Target, a DUF465 domain-containing protein from Alphaproteobacteria: MSHVPHELSEALPDLASRLAERRREDPRLARLSDDYHVLNREIHRAETNVQPMEDLALEALKKKRLALLDEIRGMLAA
Starting binder, a nanobody: QVQLVESGGGLVRTGGSLRLSCAASGSILRGFLVKWYRQAPGLQREWIATIFPLGFPVYASSVEGRFTGSRENEETVYLYLNNLEPEDTAVYYCEVTTYDDGQEYWGQGTQVTVSS

Computed backbone of the complex, before any changes:
């Protein structure tokens, strides 16, 4: 079974329903959520050697993933 | 289907600048990241930049500070090449990977030649 770790539903388990509801009404939240998914899949591909990436570039992607997660969490907590 | 066309390559002197574009047919870049690669004669293809749907870029260390990527709209992404050096001579490619099937779509490439 292929599993992509760090999906939003796993990273924000208490907020998954709220995210699904809010993104239908908030285009910015929807875009950030889509960007998180895109970024997370790219990180997964690099970590599983599907498309290997420079260590510094991979680290930059992971920092961006964390920043996106924090922004999404903040929008949902408000 | 995804059709990608790179353009903007050419011959330029050391220190010069070029703007490459990656255009997708059918407005399908919406929601997908765009990657730039280059391949010099006799060498392996090198990843150089990734441009995310919201437009933020990530660069390889070899080009950071000299190249700038941006997303113009849902159909077009640019890569600005500044302070070019002879070592930047290569065919430049854009690529899109879809999440549904993991399929990579590539353009035909655009030649960049930097003369001393």
């Amino acid at each position: 079974m292929s599993h992509v770790p760090h999906e939003l539903s796993e990273a924000l388990p208490d907020l998954a329903s709220r995210l699904a509801e809010r993104r239908r009404e908030d285009p910015r939240l929807a875009r950030l959520s889509d960007d998180y998914h895109v970024l997370n899949r790219e990180i997964h591909r690099a970590e599983t050697n599907v498309q290997p990436m420079e260590d510094l570039a991979l680290e930059a992607l992971k920092k961006k993933r964390l920043a996106l997660l924090d922004e999404i969490r903040g929008m949902l907590a408000a | 289907q995804v059709q990608l066309v790179e353009s903007g390559g050419g011959l330029v002197r050391t220190g010069g600048s070029l703007r490459l574009s990656c255009a997708a047919s059918g407005s399908i870049l919406r929601g997908f990241l765009v990657k730039w690669y280059r391949q010099a004669p006799g060498l392996q293809r090198e990843w150089i930049a990734t441009i995310f749907p919201l437009g933020f870029p990530v660069y390889a260390s070899s080009v950071e500070g000299r190249f700038t990527g941006s997303r113009e709209n849902e159909e077009t992404v640019y890569l600005y090449l500044n302070n070019l050096e002879p070592e930047d001579t290569a065919v430049y490619y854009c690529e899109v990977t879809t999440y549904d099937d993991g399929q990579e779509y590539w353009g035909q490439g655009t030649q960049v030649t930097v003369s001393s």

Both chains are numbered sequentially as shown, so binder numbers are not a standard antibody scheme. The site lies mostly on target helices. It mixes hydrophobic residues (V38, L39, A57, A60, L61) with positive ones (R31, R41, R45, K64) and negative ones (D35, E42), and H37, M53 and E54 complete it. The structures and the effects on binding all come from computation, not from experiment. Whether any of these designs really binds is unknown.

The starting design is the first current lead. Its modelled placement on the target is not trustworthy, so its contacts cannot be read. Each trial is compared with the current lead, and a mutation is carried forward only if it replaces that lead.

## Trial 1: F52D

Problem: F52 sits in CDR2, the second binding loop. The mutation swaps a large aromatic side chain for a small, negative one. How is the predicted favourability of binding affected by F52D?

Solution: It goes down, so the starting design stays the current lead. Neither version has a reliable pose, so no contact explains the drop. One possible reason is that a charge replaces a hydrophobic side chain.

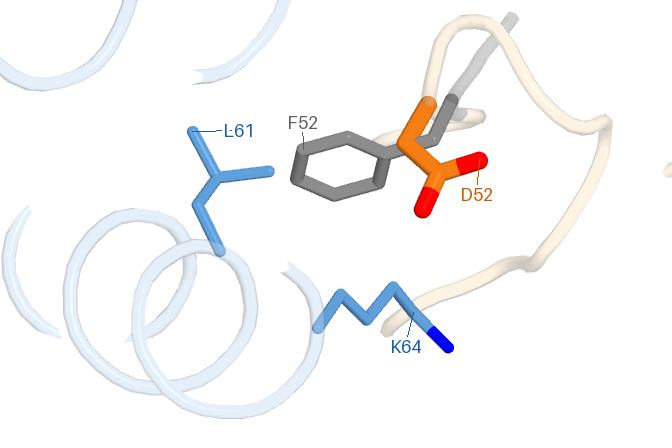
F52D in close-up, with the old side chain gray, the new one orange and target residues L61 and K64 blue. Here and below, any dashes link polar atoms that lie close in one sampled model; only those that persist from model to model count as bonds in the text.

## Trial 2: L54I and Y99N

Problem: L54 is in CDR2 and Y99 in CDR3. L54I only reshapes a hydrophobic side chain, while Y99N replaces an aromatic ring with a small polar group. If I introduce both, does predicted binding go down?

Solution: No, it holds roughly steady, and the current lead is kept. In the variant's model, I54 rests against the target's D35, and the backbone of N99 hydrogen-bonds to R41. The lead's own contacts are unknown, so these cannot be called gains.

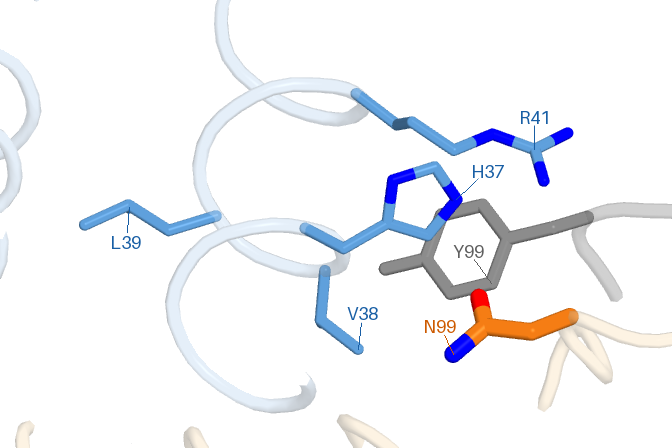
Y99N in close-up, with target residues H37, V38, L39 and R41.

## Trial 3: V58Y

Problem: V58 is a compact hydrophobic residue in CDR2. Tyrosine is much larger and carries a hydroxyl. Is predicted binding lost with V58Y?

Solution: Yes, it declines, and the mutation is dropped. The contacts are unresolved before and after. The added bulk may be hard to fit, though that is only an inference.

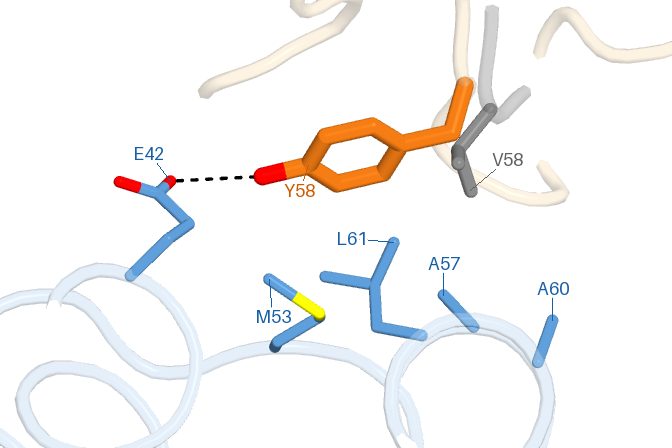
V58Y in close-up, with target residues E42, M53, A57, A60 and L61.

## Trial 4: L33W

Problem: L33 belongs to CDR1. Tryptophan keeps the position largely hydrophobic but makes it far bigger. Assess whether the L33W variant is likely to gain or lose affinity for the target.

Solution: It is predicted to lose affinity, so the current lead stands. No dependable pose shows what either side chain touches. Size is again a plausible reason, but an unconfirmed one.

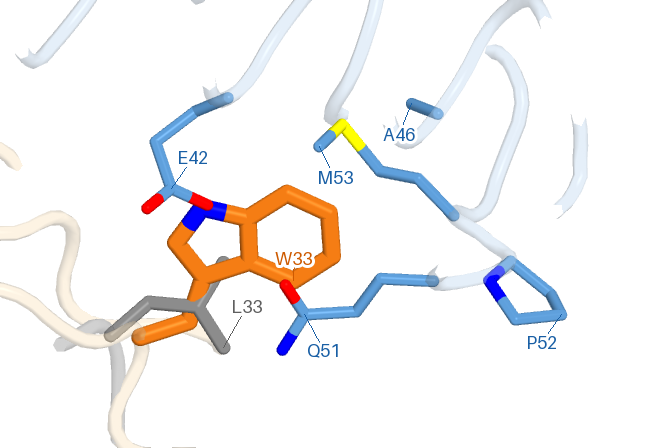
L33W in close-up, with target residues E42, A46, Q51, P52 and M53.

## Trial 5: K35I

Problem: K35, also in CDR1, has a long, positively charged side chain. Isoleucine is hydrophobic and uncharged. Pick the right word for the K35I variant's predicted binding: stronger or weaker?

Solution: Weaker, and K35 is retained. With no reliable contacts for either version, the likeliest clue is the lost positive charge, since the site includes negative residues.

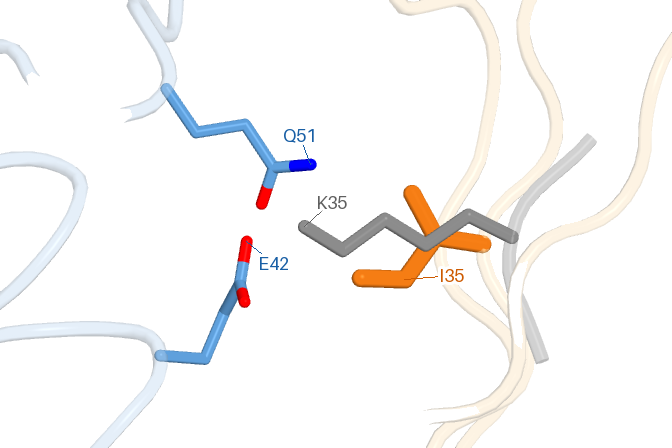
K35I in close-up, with target residues E42 and Q51.

## Trial 6: F52Y and Y99F

Problem: This pair adds a hydroxyl at position 52 in CDR2 and removes one at position 99 in CDR3. Both positions stay aromatic. How is the predicted favourability of binding affected by the two together?

Solution: It goes down, and neither mutation is kept. The poses give no usable contacts. Either hydroxyl change could be responsible, and this trial cannot separate them.

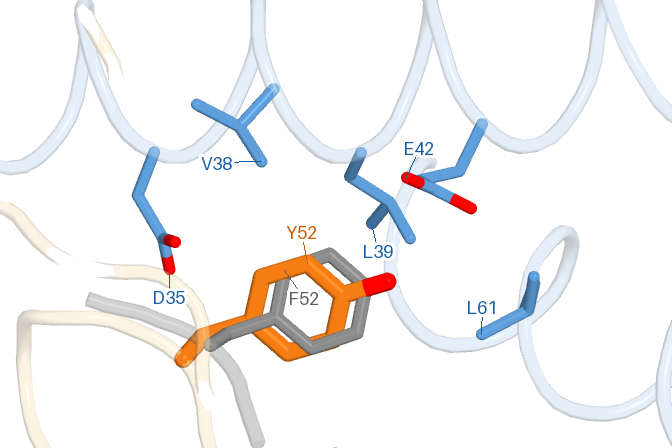
F52Y in close-up, with target residues D35, V38, L39, E42 and L61.

## Trial 7: Y59H

Problem: Y59 lies near the end of CDR2. Histidine is smaller and more polar, but still aromatic. If I introduce Y59H, does predicted binding go down?

Solution: No, it holds about steady, and the current lead remains unchanged. No contact is resolved for either residue. The position may tolerate this swap, but the model does not show why.

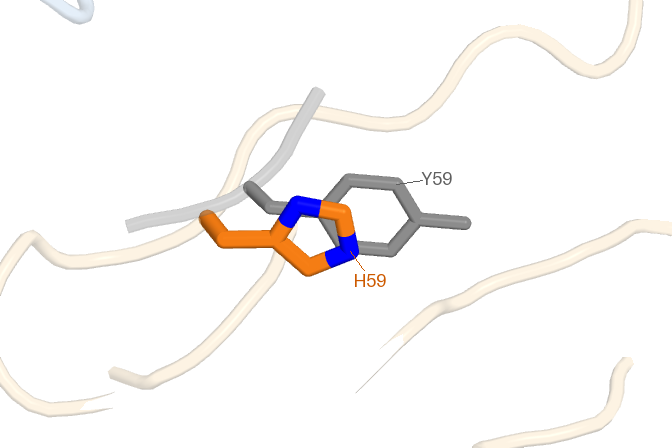
Y59H in close-up, with no target residue close enough to be drawn.

## Trial 8: F52V and L54D

Problem: Both positions are in CDR2. F52V shrinks a hydrophobic side chain, and L54D turns a hydrophobic one into a negative one. Is predicted binding lost with this pair?

Solution: No, it is gained, and by a large margin. The double mutant becomes the current lead. Its pose is now readable: V52 makes only slight contact with L39, L61 and K64, while D54 forms a salt bridge with K64. Opposite charges plausibly help here, but the pair was tested together, so the credit stays shared.

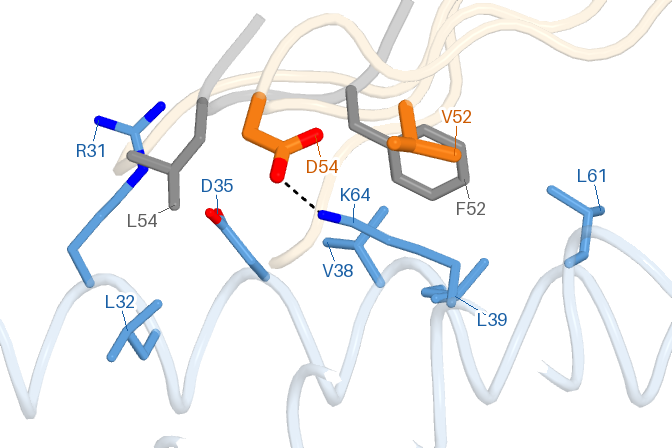
F52V and L54D in close-up, with target residues R31, L32, D35, V38, L39, L61 and K64.

## Trial 9: V58I and Y59I

Problem: These CDR2 neighbours both become isoleucine. V58 gains a little bulk, and Y59 loses its aromatic ring and hydroxyl. Assess whether the variant is likely to gain or lose affinity.

Solution: It is predicted to lose affinity, so both are dropped. V58 packs against A57 and L61, and I58 keeps these and adds A60. Y59's slight contact with E54 and A57 disappears. Elsewhere, Y37 loses a hydrogen bond to Q51, W47 its packing on M53, and F56 its packing on A60. The extra bulk at 58 may disturb these neighbours, but the pair hides which mutation matters.

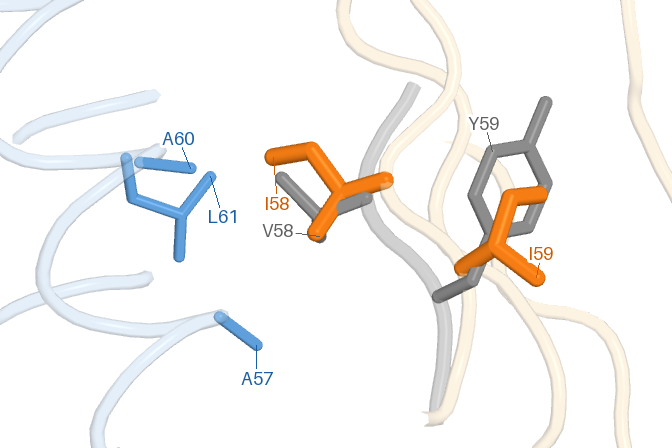
V58I and Y59I in close-up, with target residues A57, A60 and L61.

## Trial 10: K35Y and V52Y

Problem: K35 in CDR1 gives up its positive charge for an aromatic ring, while V52 in CDR2 becomes a much larger tyrosine. Pick the right word for the variant's predicted binding: stronger or weaker?

Solution: Weaker, by a large margin, and the current lead stays. In that lead, K35 packs on E42, forms a salt bridge with it and hydrogen-bonds to Q51, despite sitting near the like-charged R45. V52 lightly touches L39, L61 and K64. The variant has no reliable pose. Tyrosine cannot replace lysine's charge opposite E42, though V52Y may share the blame.

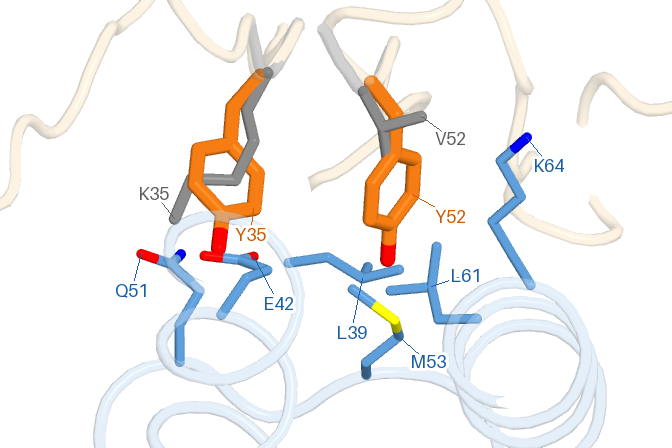
K35Y and V52Y in close-up, with target residues L39, E42, Q51, M53, L61 and K64.

## Trial 11: L33Y and F56V

Problem: L33 in CDR1 becomes larger and more polar. F56 in CDR2 shrinks from an aromatic ring to a small hydrophobic group. How is the predicted favourability of binding affected by the pair?

Solution: It goes down, and neither is kept. L33 packs on V38 and E42, and Y33 holds both and adds L39. F56, however, packs on A60 and K64, whereas V56 has no steady contact. K35 also loses its hydrogen bond to Q51, and P53 its packing on D35. New contacts from D54's backbone to K64 and from T97 to R45 do not make up for this. Valine may be too small to reach, but the mutations are not separated.

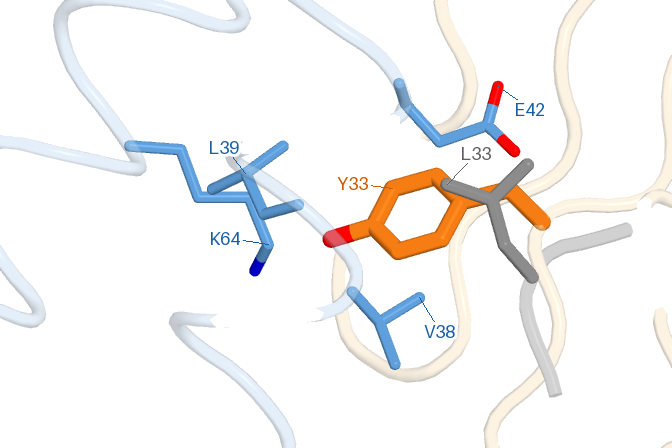
L33Y in close-up, with target residues V38, L39, E42 and K64.

## Trial 12: V58L

Problem: Here V58 in CDR2 changes alone, to a slightly larger hydrophobic residue. If I introduce V58L, does predicted binding go down?

Solution: Yes, it drops heavily, and V58 stays. L58 still packs on L61 but loses A57. K35's hydrogen bond to Q51, W47's packing on E54 and F56's packing on A60 also go, while T97 gains a hydrogen bond to R45. Leucine's extra size probably suits this spot poorly.

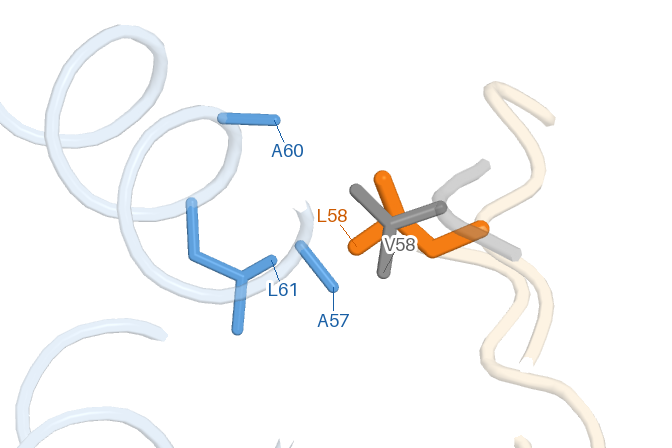
V58L in close-up, with target residues A57, A60 and L61.

## Trial 13: P57A

Problem: P57 sits in CDR2 between F56 and V58. Alanine is smaller and lacks proline's rigid ring. Is predicted binding lost with P57A?

Solution: No, it is gained, and P57A joins the current lead. Neither P57 nor A57 of the binder steadily touches the target, so any benefit is presumably indirect. The one visible change is that neighbouring F56 now also packs on the target's L61.

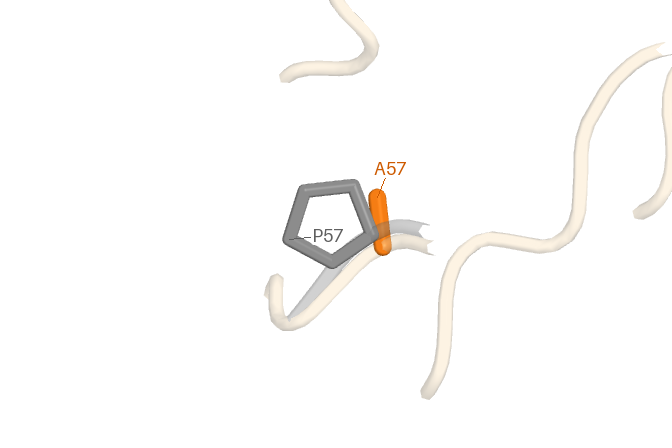
P57A in close-up, with no target residue close enough to be drawn.

## Trial 14: P53L

Problem: P53, in CDR2, is a compact, rigid residue. Leucine is bulkier and more flexible. Assess whether the P53L variant is likely to gain or lose affinity.

Solution: It is predicted to lose a great deal of affinity, so P53 is retained. P53 packs on D35 and V38, but L53 keeps only D35. F56 also loses its packing on L61. The larger side chain seems to fit less well.

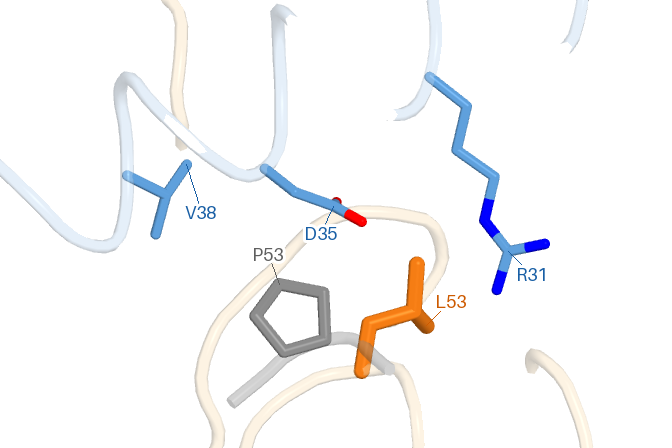
P53L in close-up, with target residues R31, D35 and V38.

## Trial 15: D54N

Problem: Asparagine is close to aspartate in size but has no charge, so this CDR2 mutation tests the charge almost alone. Pick the right word for the D54N variant's predicted binding: stronger or weaker?

Solution: Weaker, by a large margin, and D54 stays. Its salt bridge with K64 is gone, and N54 packs on V38 instead. K35 loses its packing on E42. R30 also moves away from the like-charged R31, which should not hurt. The lost negative charge is the likeliest reason.

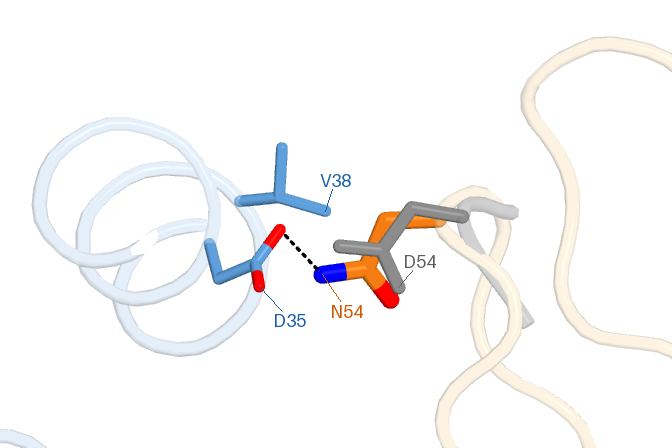
D54N in close-up, with target residues D35 and V38.

## Trial 16: T98D

Problem: T98 is in CDR3, beside Y99. The mutation replaces a small polar side chain with a negative one. How is the predicted favourability of binding affected by T98D?

Solution: It goes up, and T98D joins the current lead. Neither T98 nor D98 steadily touches the target. The visible gain is next door, where Y99's backbone now hydrogen-bonds to R41. The contacts do not show how D98 might cause this.

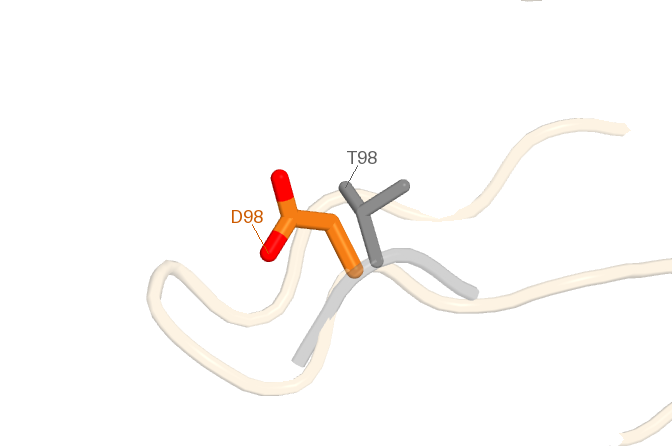
T98D in close-up, with no target residue close enough to be drawn.

## Trial 17: F56I and V58I

Problem: Both CDR2 positions become isoleucine. F56 loses its aromatic ring, and V58 grows slightly. If I introduce the pair, does predicted binding go down?

Solution: Yes, it drops heavily, and both are rejected. F56 packs on A60, L61 and K64, but I56 only grazes K64. V58 packs on A57 and L61, while I58 trades L61 for A60. P53 also loses V38. Losing the broad aromatic side chain is a plausible cause, though V58I may contribute.

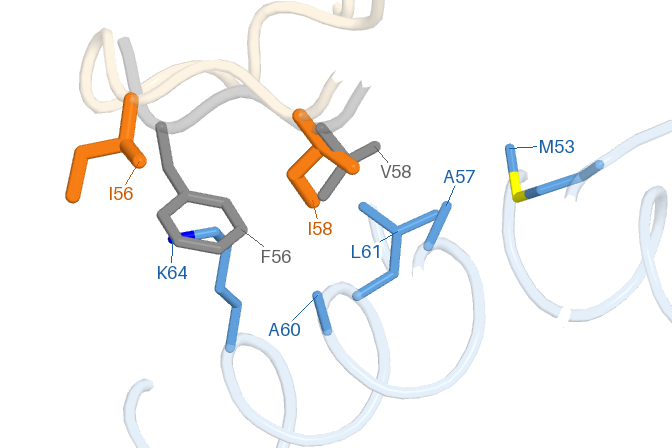
V58I and F56I in close-up, with target residues M53, A57, A60, L61 and K64.

## The final design

The lead after T98D is the overall best, predicted to bind far better than the start. It carries F52V, L54D, P57A and T98D: QVQLVESGGGLVRTGGSLRLSCAASGSILRGFLVKWYRQAPGLQREWIATIVPDGFAVYASSVEGRFTGSRENEETVYLYLNNLEPEDTAVYYCEVTDYDDGQEYWGQGTQVTVSS

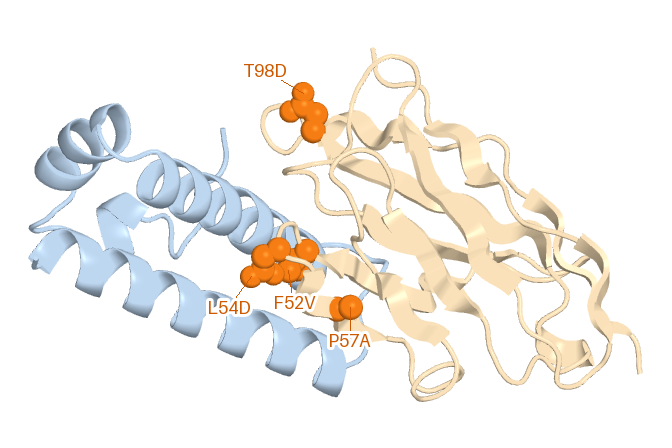
The whole final complex, with the target pale blue, the binder pale orange and the changed side chains as orange spheres.

## What this target wants from a binder

The predictions favor a CDR2 that pairs one negative charge with well-sized hydrophobic groups. Position 54 needs aspartate facing K64, and the loss with D54N is the clearest evidence. Position 56 appears to need a broad aromatic side chain over A60, L61 and K64, though its smaller replacements were only tried in pairs. Position 58 favors valine against A57 and L61: leucine and tyrosine fare worse alone, and isoleucine does so in pairs. Position 53 favors compact proline over leucine, against D35 and V38.

In CDR1, position 35 favors a positive charge facing E42, and position 33 favors leucine against V38 and E42. In CDR3, Y99 packs on V38, R41, E42 and R45, D100 hydrogen-bonds to H37, and E104 forms a salt bridge with R45. Y99 was varied only in pairs, and the other two never, so their importance is untested.

Avoid neutralising D54 or K35, enlarging V58, or shrinking F56. Position 52 disfavors aspartate, and tyrosine does poorly there in pairs; valine is accepted, but its own share of the gain is unknown. P57A and T98D show that residues without direct contact can still matter, for reasons the model leaves open.